# Recognition of a ribonuclease P protein by a helical minibinder

The target is the protein component of ribonuclease P from Chromatiaceae, part of the enzyme that trims precursor tRNAs. The binding site combines strands and nearby loops, where hydrophobic side chains lie among charged groups and exposed backbone.

Target sequence: MRKAERDSPCKRRGADRSFPKSARLISSKAFRDVFAESITNSDPFFVVRARPNLAETARLGIAVSKKCARRSVDRSRIKRIIRESFRWVRNDLPVMDYVVIARHAAVKRTNPRLFESLRSHWTKFSEPDA

Starting binder, 92 residues: MSEEEREFRERAEDLIRLLEAEERRGPRESRRDFRKMARIYRRLRDSPRDEEAFRESRRELGEVKREHARRLRSGDFPMRFFIRAADALLRQ

Predicted structure:
């Protein structure tokens, strides 16, 4: 709360806000599987793809290409925002593999706007259809 | 067995493993639907070119789709994935 004052969301069940290695999607096969078959949600800033997994927890993969954001500082900012948004909700998400793909429009958008977009995406995976 | 049949069986087998994991960790009230989905996937794995098996599987999937749409349950997002994947297998 104190270190990330305005970007810290409300406390959630579990209270674990870490981002351990077990919550990271790192294998090439896991990425390929999500890209091959998954449920997809899109808005102007992000595409989120989700696929059930065999792990015990939700896992996050991030794709921010040089074509999306040419400057390293911009890619790092966007990746940090994605990780931070996931840390706050990961224990409340369905246990699936999530790949977040940044779109070019995210580069010029402010941090609060990007967090709001990602929160909307995460909410869609946490609530029933219709 | 043809390469196409082998790939179909392997895809069905992978989906069965994912479904069994979801059945284990999902809400109790969802288990009947996941068991019905597991029955569909096992039939397709075991009978990949059987027209009667596909017809029965389409019928059962229709039942799952109707129940899913009617109930509006929290935590059912993985079921949406399995329904879409079954539709894809049945189109082959």
């Amino acid at each position: 709360m104190r270190k990330a004052e305005r970007d810290s969301p409300c406390k959630r069940r579990g209270a674990d806000r870490s981002f351990p290695k077990s919550a990271r999607l790192i294998s090439s096969k896991a990425f390929r599987d999500v890209f091959a078959e998954s449920i997809t949600n899109s808005d102007p800033f992000f595409v989120v793809r989700a696929r059930p997994n065999l792990a015990e927890t939700a896992r996050l993969g991030i794709a921010v290409s040089k074509k999306c954001a040419r400057r390293s500082v911009d890619r790092s900012r966007i990746k940090r925002i994605i990780r931070e948004s996931f840390r706050w909700v990961r224990n409340d998400l369905p246990v699936m593999d999530y790949v977040v793909i940044a779109r070019h429009a995210a580069v010029k958008r402010t941090n609060p706007r990007l967090f709001e977009s990602l929160r909307s995406h995460w909410t869609k995976f946490s609530e029933p259809d219709a | 067995m043809s390469e196409e049949e082998r790939e179909f069986r392997e895809r069905a087998e992978d989906l069965i493993r994912l479904l069994e994991a979801e059945e284990r960790r999902g809400p109790r009230e969802s288990r009947r639907d996941f068991r019905k989905m597991a029955r569909i996937y096992r039939r397709l794995r075991d009978s990949p070119r059987d027209e009667e098996a596909f017809r029965e599987s389409r019928r059962e999937l229709g039942e799952v789709k109707r129940e899913h749409a009617r109930r509006l349950r929290s935590g059912d997002f993985p079921m949406r994935f399995f329904i879409r994947a079954a539709d894809a297998l049945l189109r082959q």

From the binder's first helix, R11 pairs with target E37, L18 rests on target N53 and L54, and R25 forms hydrogen bonds to the target backbone. The fourth helix and the loop before it cover the surface around target I39, P52 and M96.

All structures and outcomes here are computed predictions, untested by experiment. Each design is built on and compared with the baseline, the best design so far.

## 1. R17→Q

Binder R17, in the first helix, only grazes target L54. With glutamine in its place, predicted affinity is essentially unchanged, and the starting design remains the baseline. Q17 makes the same marginal contact, which suggests that the positive charge contributes little here.

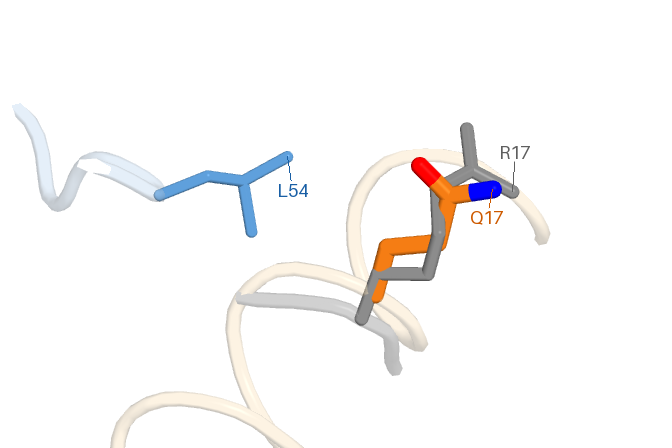
R17→Q beside target L54, with the old side chain in gray, the new one in orange and the target in blue. The close-ups each come from a single predicted structure, whose polar contacts are dashed; the text counts only contacts that most of the models share.

## 2. A21→G, F82→S and R84→Q

Binder A21 brushes target N53 and L54, while in the fourth helix F82 rests on target P52 and R84 on target I39. The result is a large predicted loss, and the baseline stands. No reliable binding arrangement emerges. Serine removes a hydrophobic surface and glycine may loosen the first helix, but their effects cannot be separated.

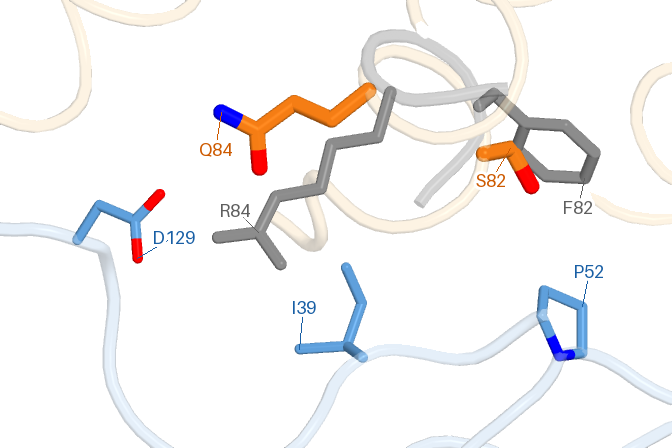
R84→Q and F82→S, laid onto the baseline pose, with target I39, P52 and D129.

## 3. F77→Y, P78→L and F82→V

Binder loop residue F77 lies against target I39, M96 and F125. Its neighbor P78 meets target P94 and M96, and F82 covers target P52. Predicted binding is much weaker, so the substitutions are dropped. The binder's placement becomes uncertain. These side chains remain largely hydrophobic, so shape may matter as well as nonpolar character.

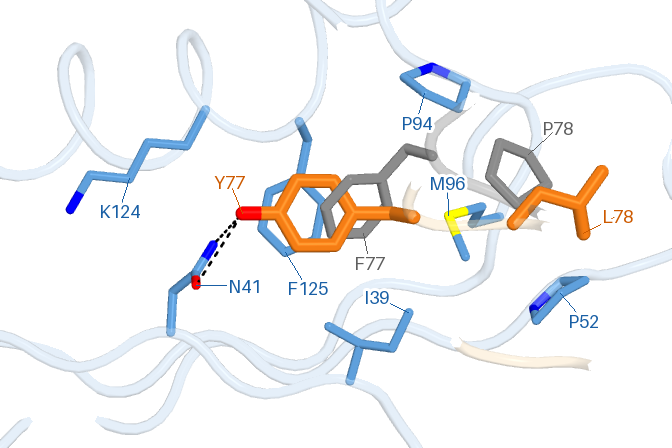
F77→Y and P78→L near target I39, P52, P94, M96 and F125.

## 4. L18→E, S74→Y and F81→Y

Binder L18 contacts target N53 and L54, and loop residue S74 skims target S126 and P128. In the fourth helix, F81 nestles among target E37, S38, I39, R51 and P52. Predicted affinity decreases sharply, leaving the baseline in place. There is no dependable pose to inspect, though burying a carboxylate at 18 or a hydroxyl at 81 could be costly.

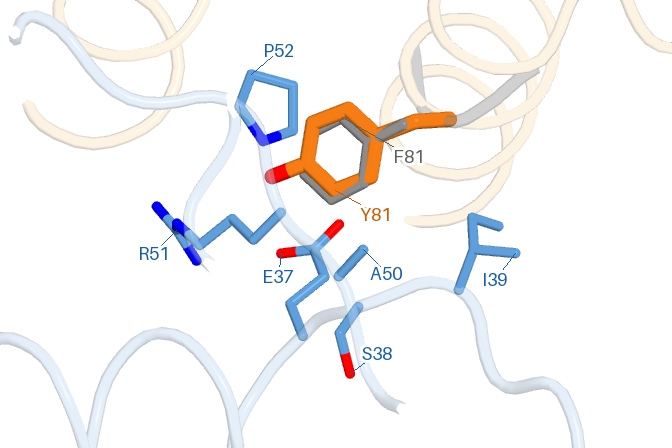
F81→Y among target E37, S38, I39, A50, R51 and P52.

## 5. F77→S

A small polar side chain replaces the binder ring that contacts target I39, M96 and F125. This brings a predicted gain, and the design becomes the baseline. S77 still touches target M96 and adds a hydrogen bond to the backbone of target F125. That bond, perhaps with less crowding in the loop, appears to outweigh the lost aromatic packing.

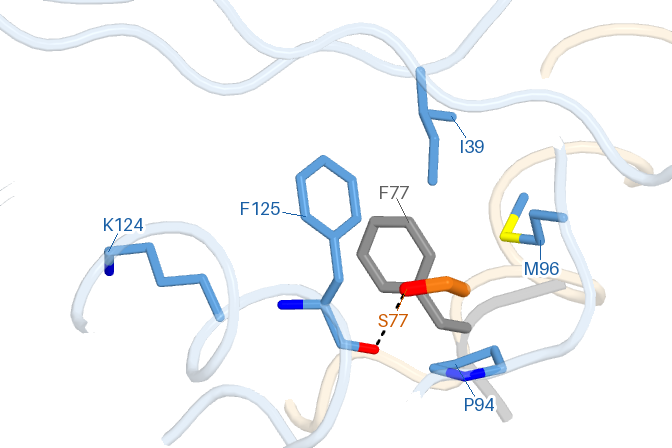
F77→S with target I39, P94, M96, K124 and F125.

## 6. A53→V, D76→L and F81→Y

Neither A53, in the binder's third helix, nor loop residue D76 has a steady partner, whereas F81 sits between target I39 and P52. Predicted binding is weaker, and the design is set aside.

The binder shifts. L76 meets target N41, K124 and F125, Y81 hydrogen-bonds to target E37 and R51 but leaves I39, and binder S77 loses its contacts. The new polar bonds may not repay the displaced packing, although no single substitution can be blamed.

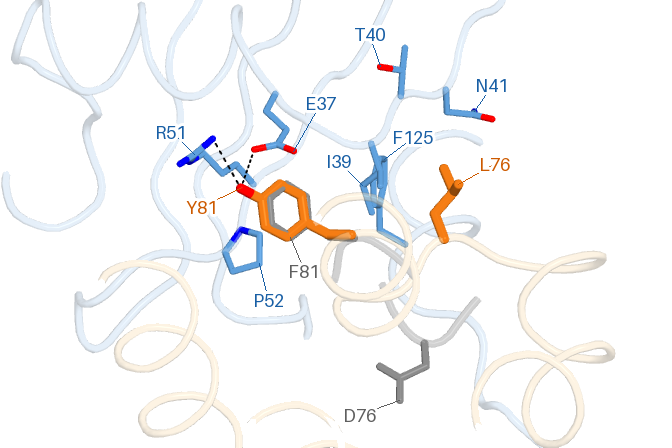
F81→Y and D76→L with target E37, I39, N41, R51, P52 and F125.

## 7. R11→K, R25→V and F82→M

Binder R11 forms a salt bridge with target E37, R25 hydrogen-bonds to the backbone of target N53, A55 and V95, and F82 lies on target P52. A large predicted loss follows, so the baseline holds. The model finds no clear pose. Valine's side chain cannot donate arginine's hydrogen bonds, which is one plausible cause among several.

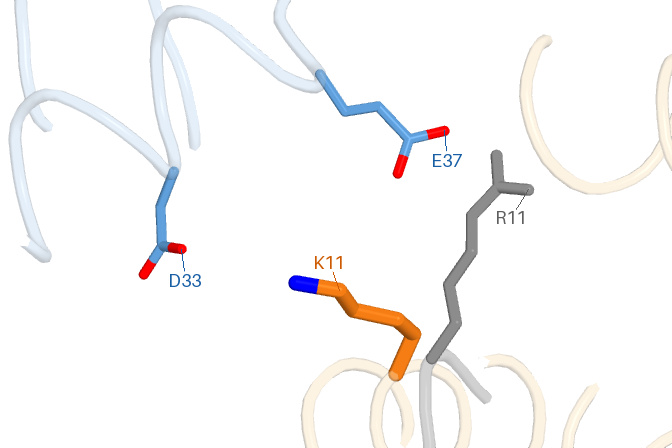
R11→K, laid onto the baseline pose, near target D33 and E37.

## 8. L72→T, R80→Q and F81→L

Binder loop residue L72 has no lasting contact, R80 leans on target I39, and F81 occupies the adjoining patch. Predicted affinity decreases greatly, and none of the substitutions is kept. The binding geometry is unresolved. Leucine may fill the patch less well than a flat ring, though the other changes could contribute.

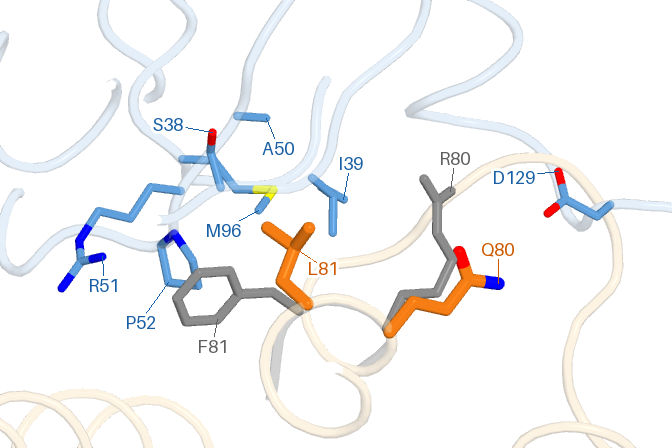
F81→L and R80→Q, laid onto the baseline pose, with target S38, I39, R51, P52 and D129.

## 9. A85→R

A85, in the binder's fourth helix, is just within reach of target E37. Arginine gives a predicted loss, so alanine stays. R85 packs against target E37 and forms a salt bridge with it, so the contacts do not explain the result. Since binder R11 already pairs with that glutamate, another cation may offer little.

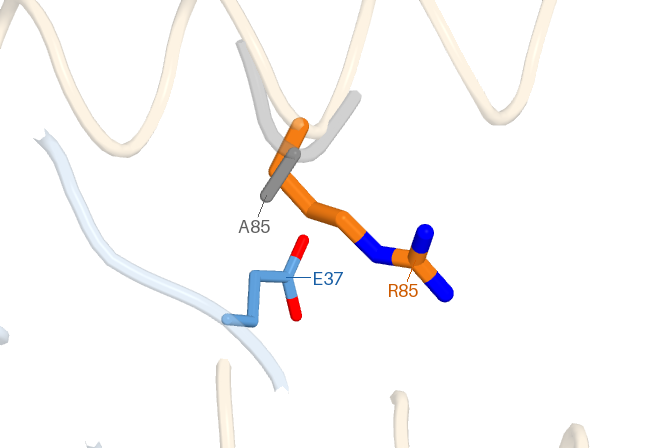
A85→R beside target E37.

## 10. L72→S, D76→L and R80→D

Binder L72 and D76 lack steady partners, and R80 touches target I39. Predicted affinity increases, and all three substitutions enter the baseline.

L76 settles against target I39, N41, K124 and F125, while D80 only brushes I39. Binder S74 now packs against target K124 and hydrogen-bonds to its backbone, and binder R71 reaches target A130, although S77 loses its earlier contacts. Hydrophobic packing by leucine is a plausible source of the gain, but it is not isolated, and the same substitution accompanies a predicted loss in design 6.

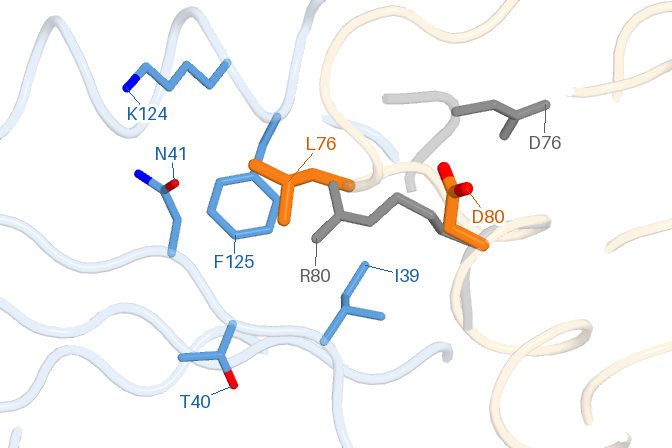
D76→L and R80→D, with the old binder laid onto the new pose, near target I39, T40, N41, K124 and F125.

## 11. R11→Y, H68→Q and F81→P

Binder R11 pairs with target E37, H68 in the third helix grazes target D129, and F81 spans the patch around target I39 and P52. Predicted binding is far weaker, and the baseline is retained. No trustworthy pose is found. Proline removes the ring and may distort the fourth helix, while tyrosine cannot replace the salt bridge.

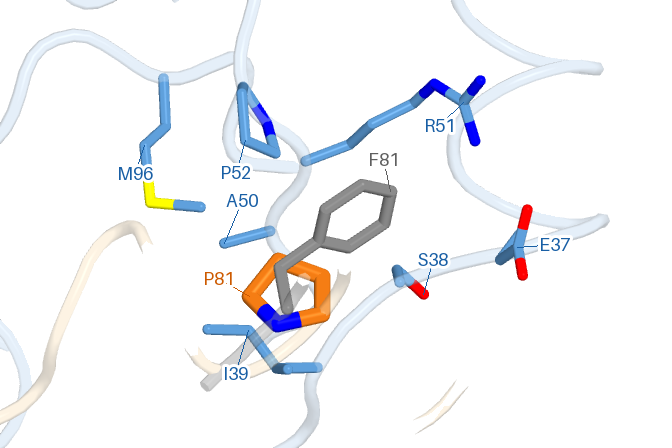
F81→P, laid onto the baseline pose, with target E37, S38, I39, R51 and P52.

## 12. R25→F, R73→M and L76→M

Binder R25 bonds to the backbone of target N53, A55 and V95. In the loop, R73 touches target E127, and L76 contacts target I39, N41, K124 and F125. The combination yields a predicted loss and is discarded.

F25 has no steady partner, and M73 only skims target E127 and P128. M76 keeps target K124 and F125 but trades I39 and N41 for T40. The missing backbone bonds probably contribute, perhaps alongside altered loop packing.

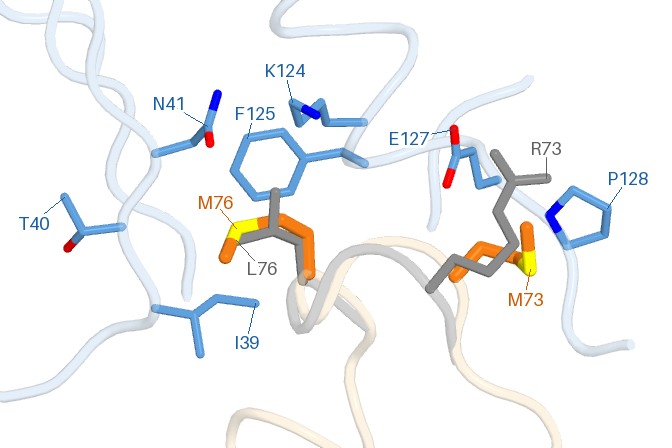
L76→M and R73→M with target I39, T40, N41, K124, F125, E127 and P128.

## 13. R11→E

This substitution reverses the charge of the binder residue paired with target E37. Predicted affinity decreases, and arginine remains. E11 makes no stable contact. Because it is the only change, the result points to a useful salt bridge, with repulsion between the glutamates a possible added cost.

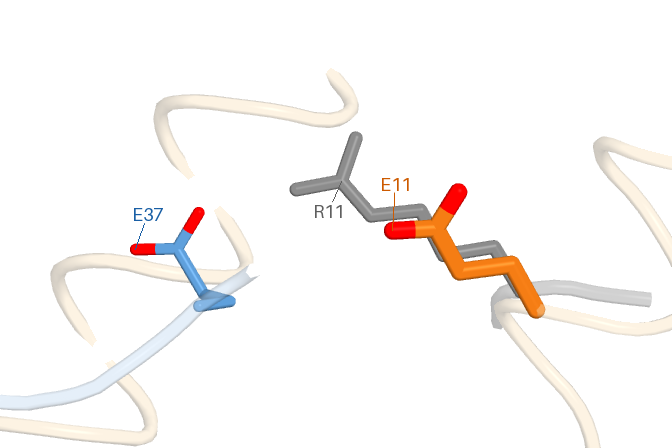
R11→E near target E37.

## 14. S74→T

Binder S74 packs against target K124, hydrogen-bonds to that residue's backbone, and uses its own backbone to bond to target E127. Predicted binding stays about level, so the baseline keeps serine. T74 preserves the interactions with target K124 and now packs against E127. The hydroxyl shared by both side chains probably accounts for the tolerance.

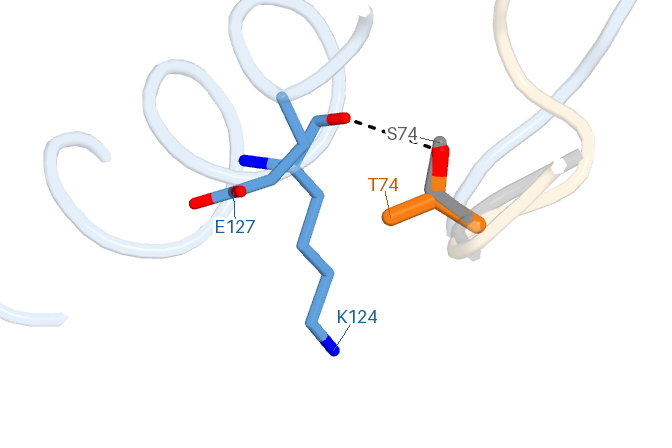
S74→T with target K124 and E127.

## 15. R71→I, G75→F and R84→Y

Binder R71, in the third helix, lies on target D129 and A130. Loop residue G75 lightly touches target I39, and R84 now only brushes target S38 and I39. There is no clear predicted gain or loss, and the baseline is unchanged.

F75 covers target S126, E127 and P128, and Y84 meets target E37. However, I71 disengages and binder S74 lets go of target K124. The contacts gained and lost may roughly cancel.

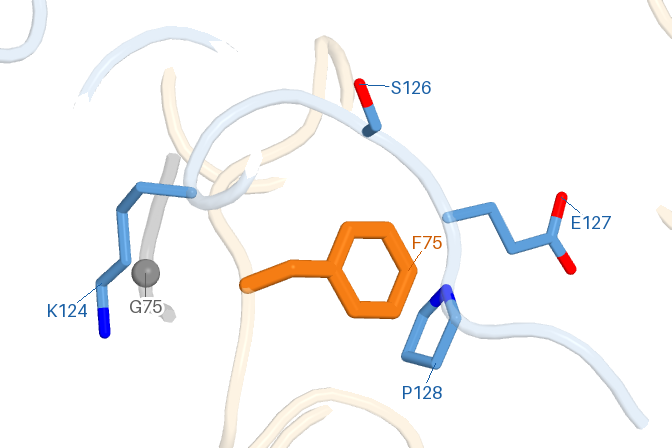
G75→F, with the old binder laid onto the new pose, near target K124, S126, E127 and P128.

## 16. L76→R, S77→F and F81→W

Binder L76 sits against target I39, N41, K124 and F125, S77 grazes target I39 and D129, and F81 fills its patch beside target P52. The predicted loss is large, and nothing is carried forward.

In a shifted pose, R76 has no steady contact and F77 takes over target I39, K124 and F125. W81 retains its patch, but binder S74 loses target K124, and binder R11 approaches the like charge of target R51. Larger rings and a charge at 76 may push the binder into a poorer fit.

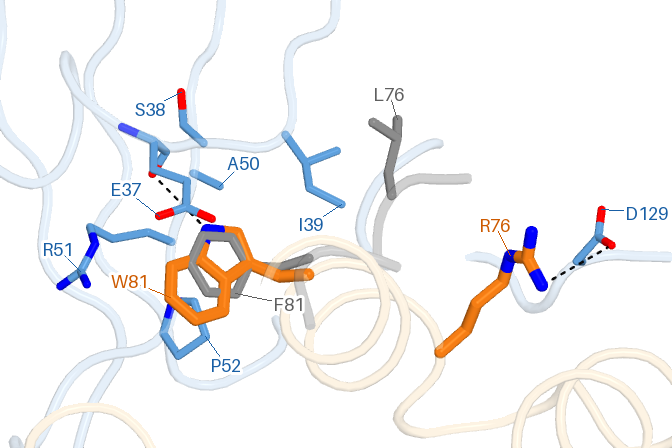
F81→W and L76→R with target E37, S38, I39, R51, P52 and D129.

## 17. E67→R

E67, in the binder's third helix, has no persistent contact with the target. Reversing its charge leaves predicted affinity much the same, and the substitution is not adopted. R67 also finds no partner, probably because the position lies outside the interface.

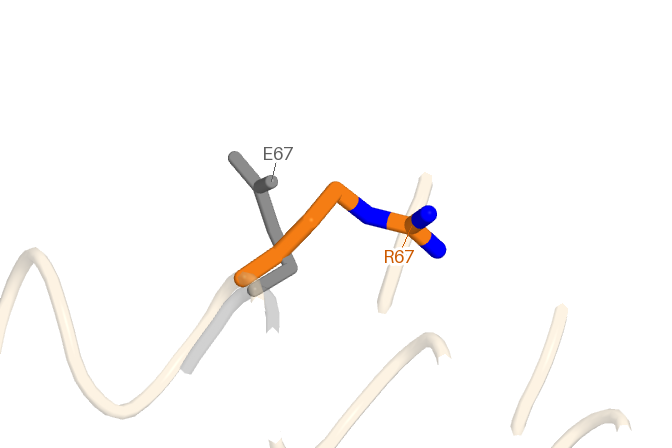
E67→R, with no target residue close enough to be drawn.

## What the target favors

The best overall is design 10, which carries L72→S, D76→L, F77→S and R80→D. Its predicted binding is much stronger than that of the starting design, and its interface is modelled with confidence.

Final binder sequence: MSEEEREFRERAEDLIRLLEAEERRGPRESRRDFRKMARIYRRLRDSPRDEEAFRESRRELGEVKREHARRSRSGLSPMDFFIRAADALLRQ

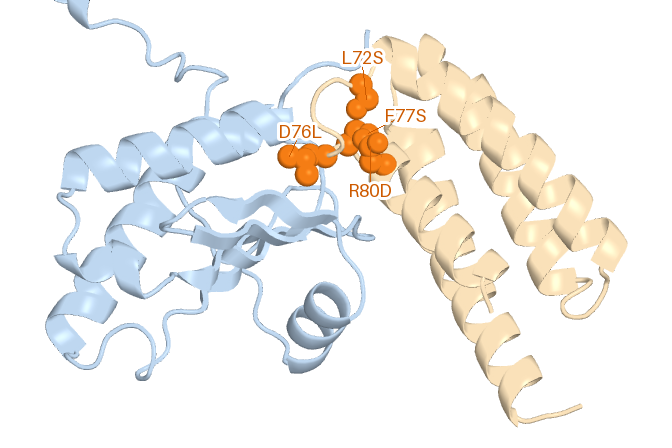
The final complex, with the target in pale blue, the binder in pale orange and the side chains that differ from the start as orange spheres.

In the binder's first helix, the predictions favor arginine at 11 to pair with target E37, leucine at 18 against target N53 and L54, and arginine at 25 to bond to exposed target backbone. In the fourth, they favor proline at 78 on target P94 and M96, and phenylalanines at 81 and 82 over the surface around target I39 and P52. Every design that replaces either ring shows a predicted loss, although among these anchors only position 11 is tested alone.

In the binder's loop, the favored arrangement has a small hydroxyl-bearing residue at 74 for the backbone of target K124, leucine at 76 against target I39 and F125, and serine rather than a ring at 77. Binder positions 17 and 67 tolerate the substitutions tried. The predictions disfavor glutamate at 11, arginine at 85, and combinations that disturb the aromatic anchors, even when they add hydrogen bonds.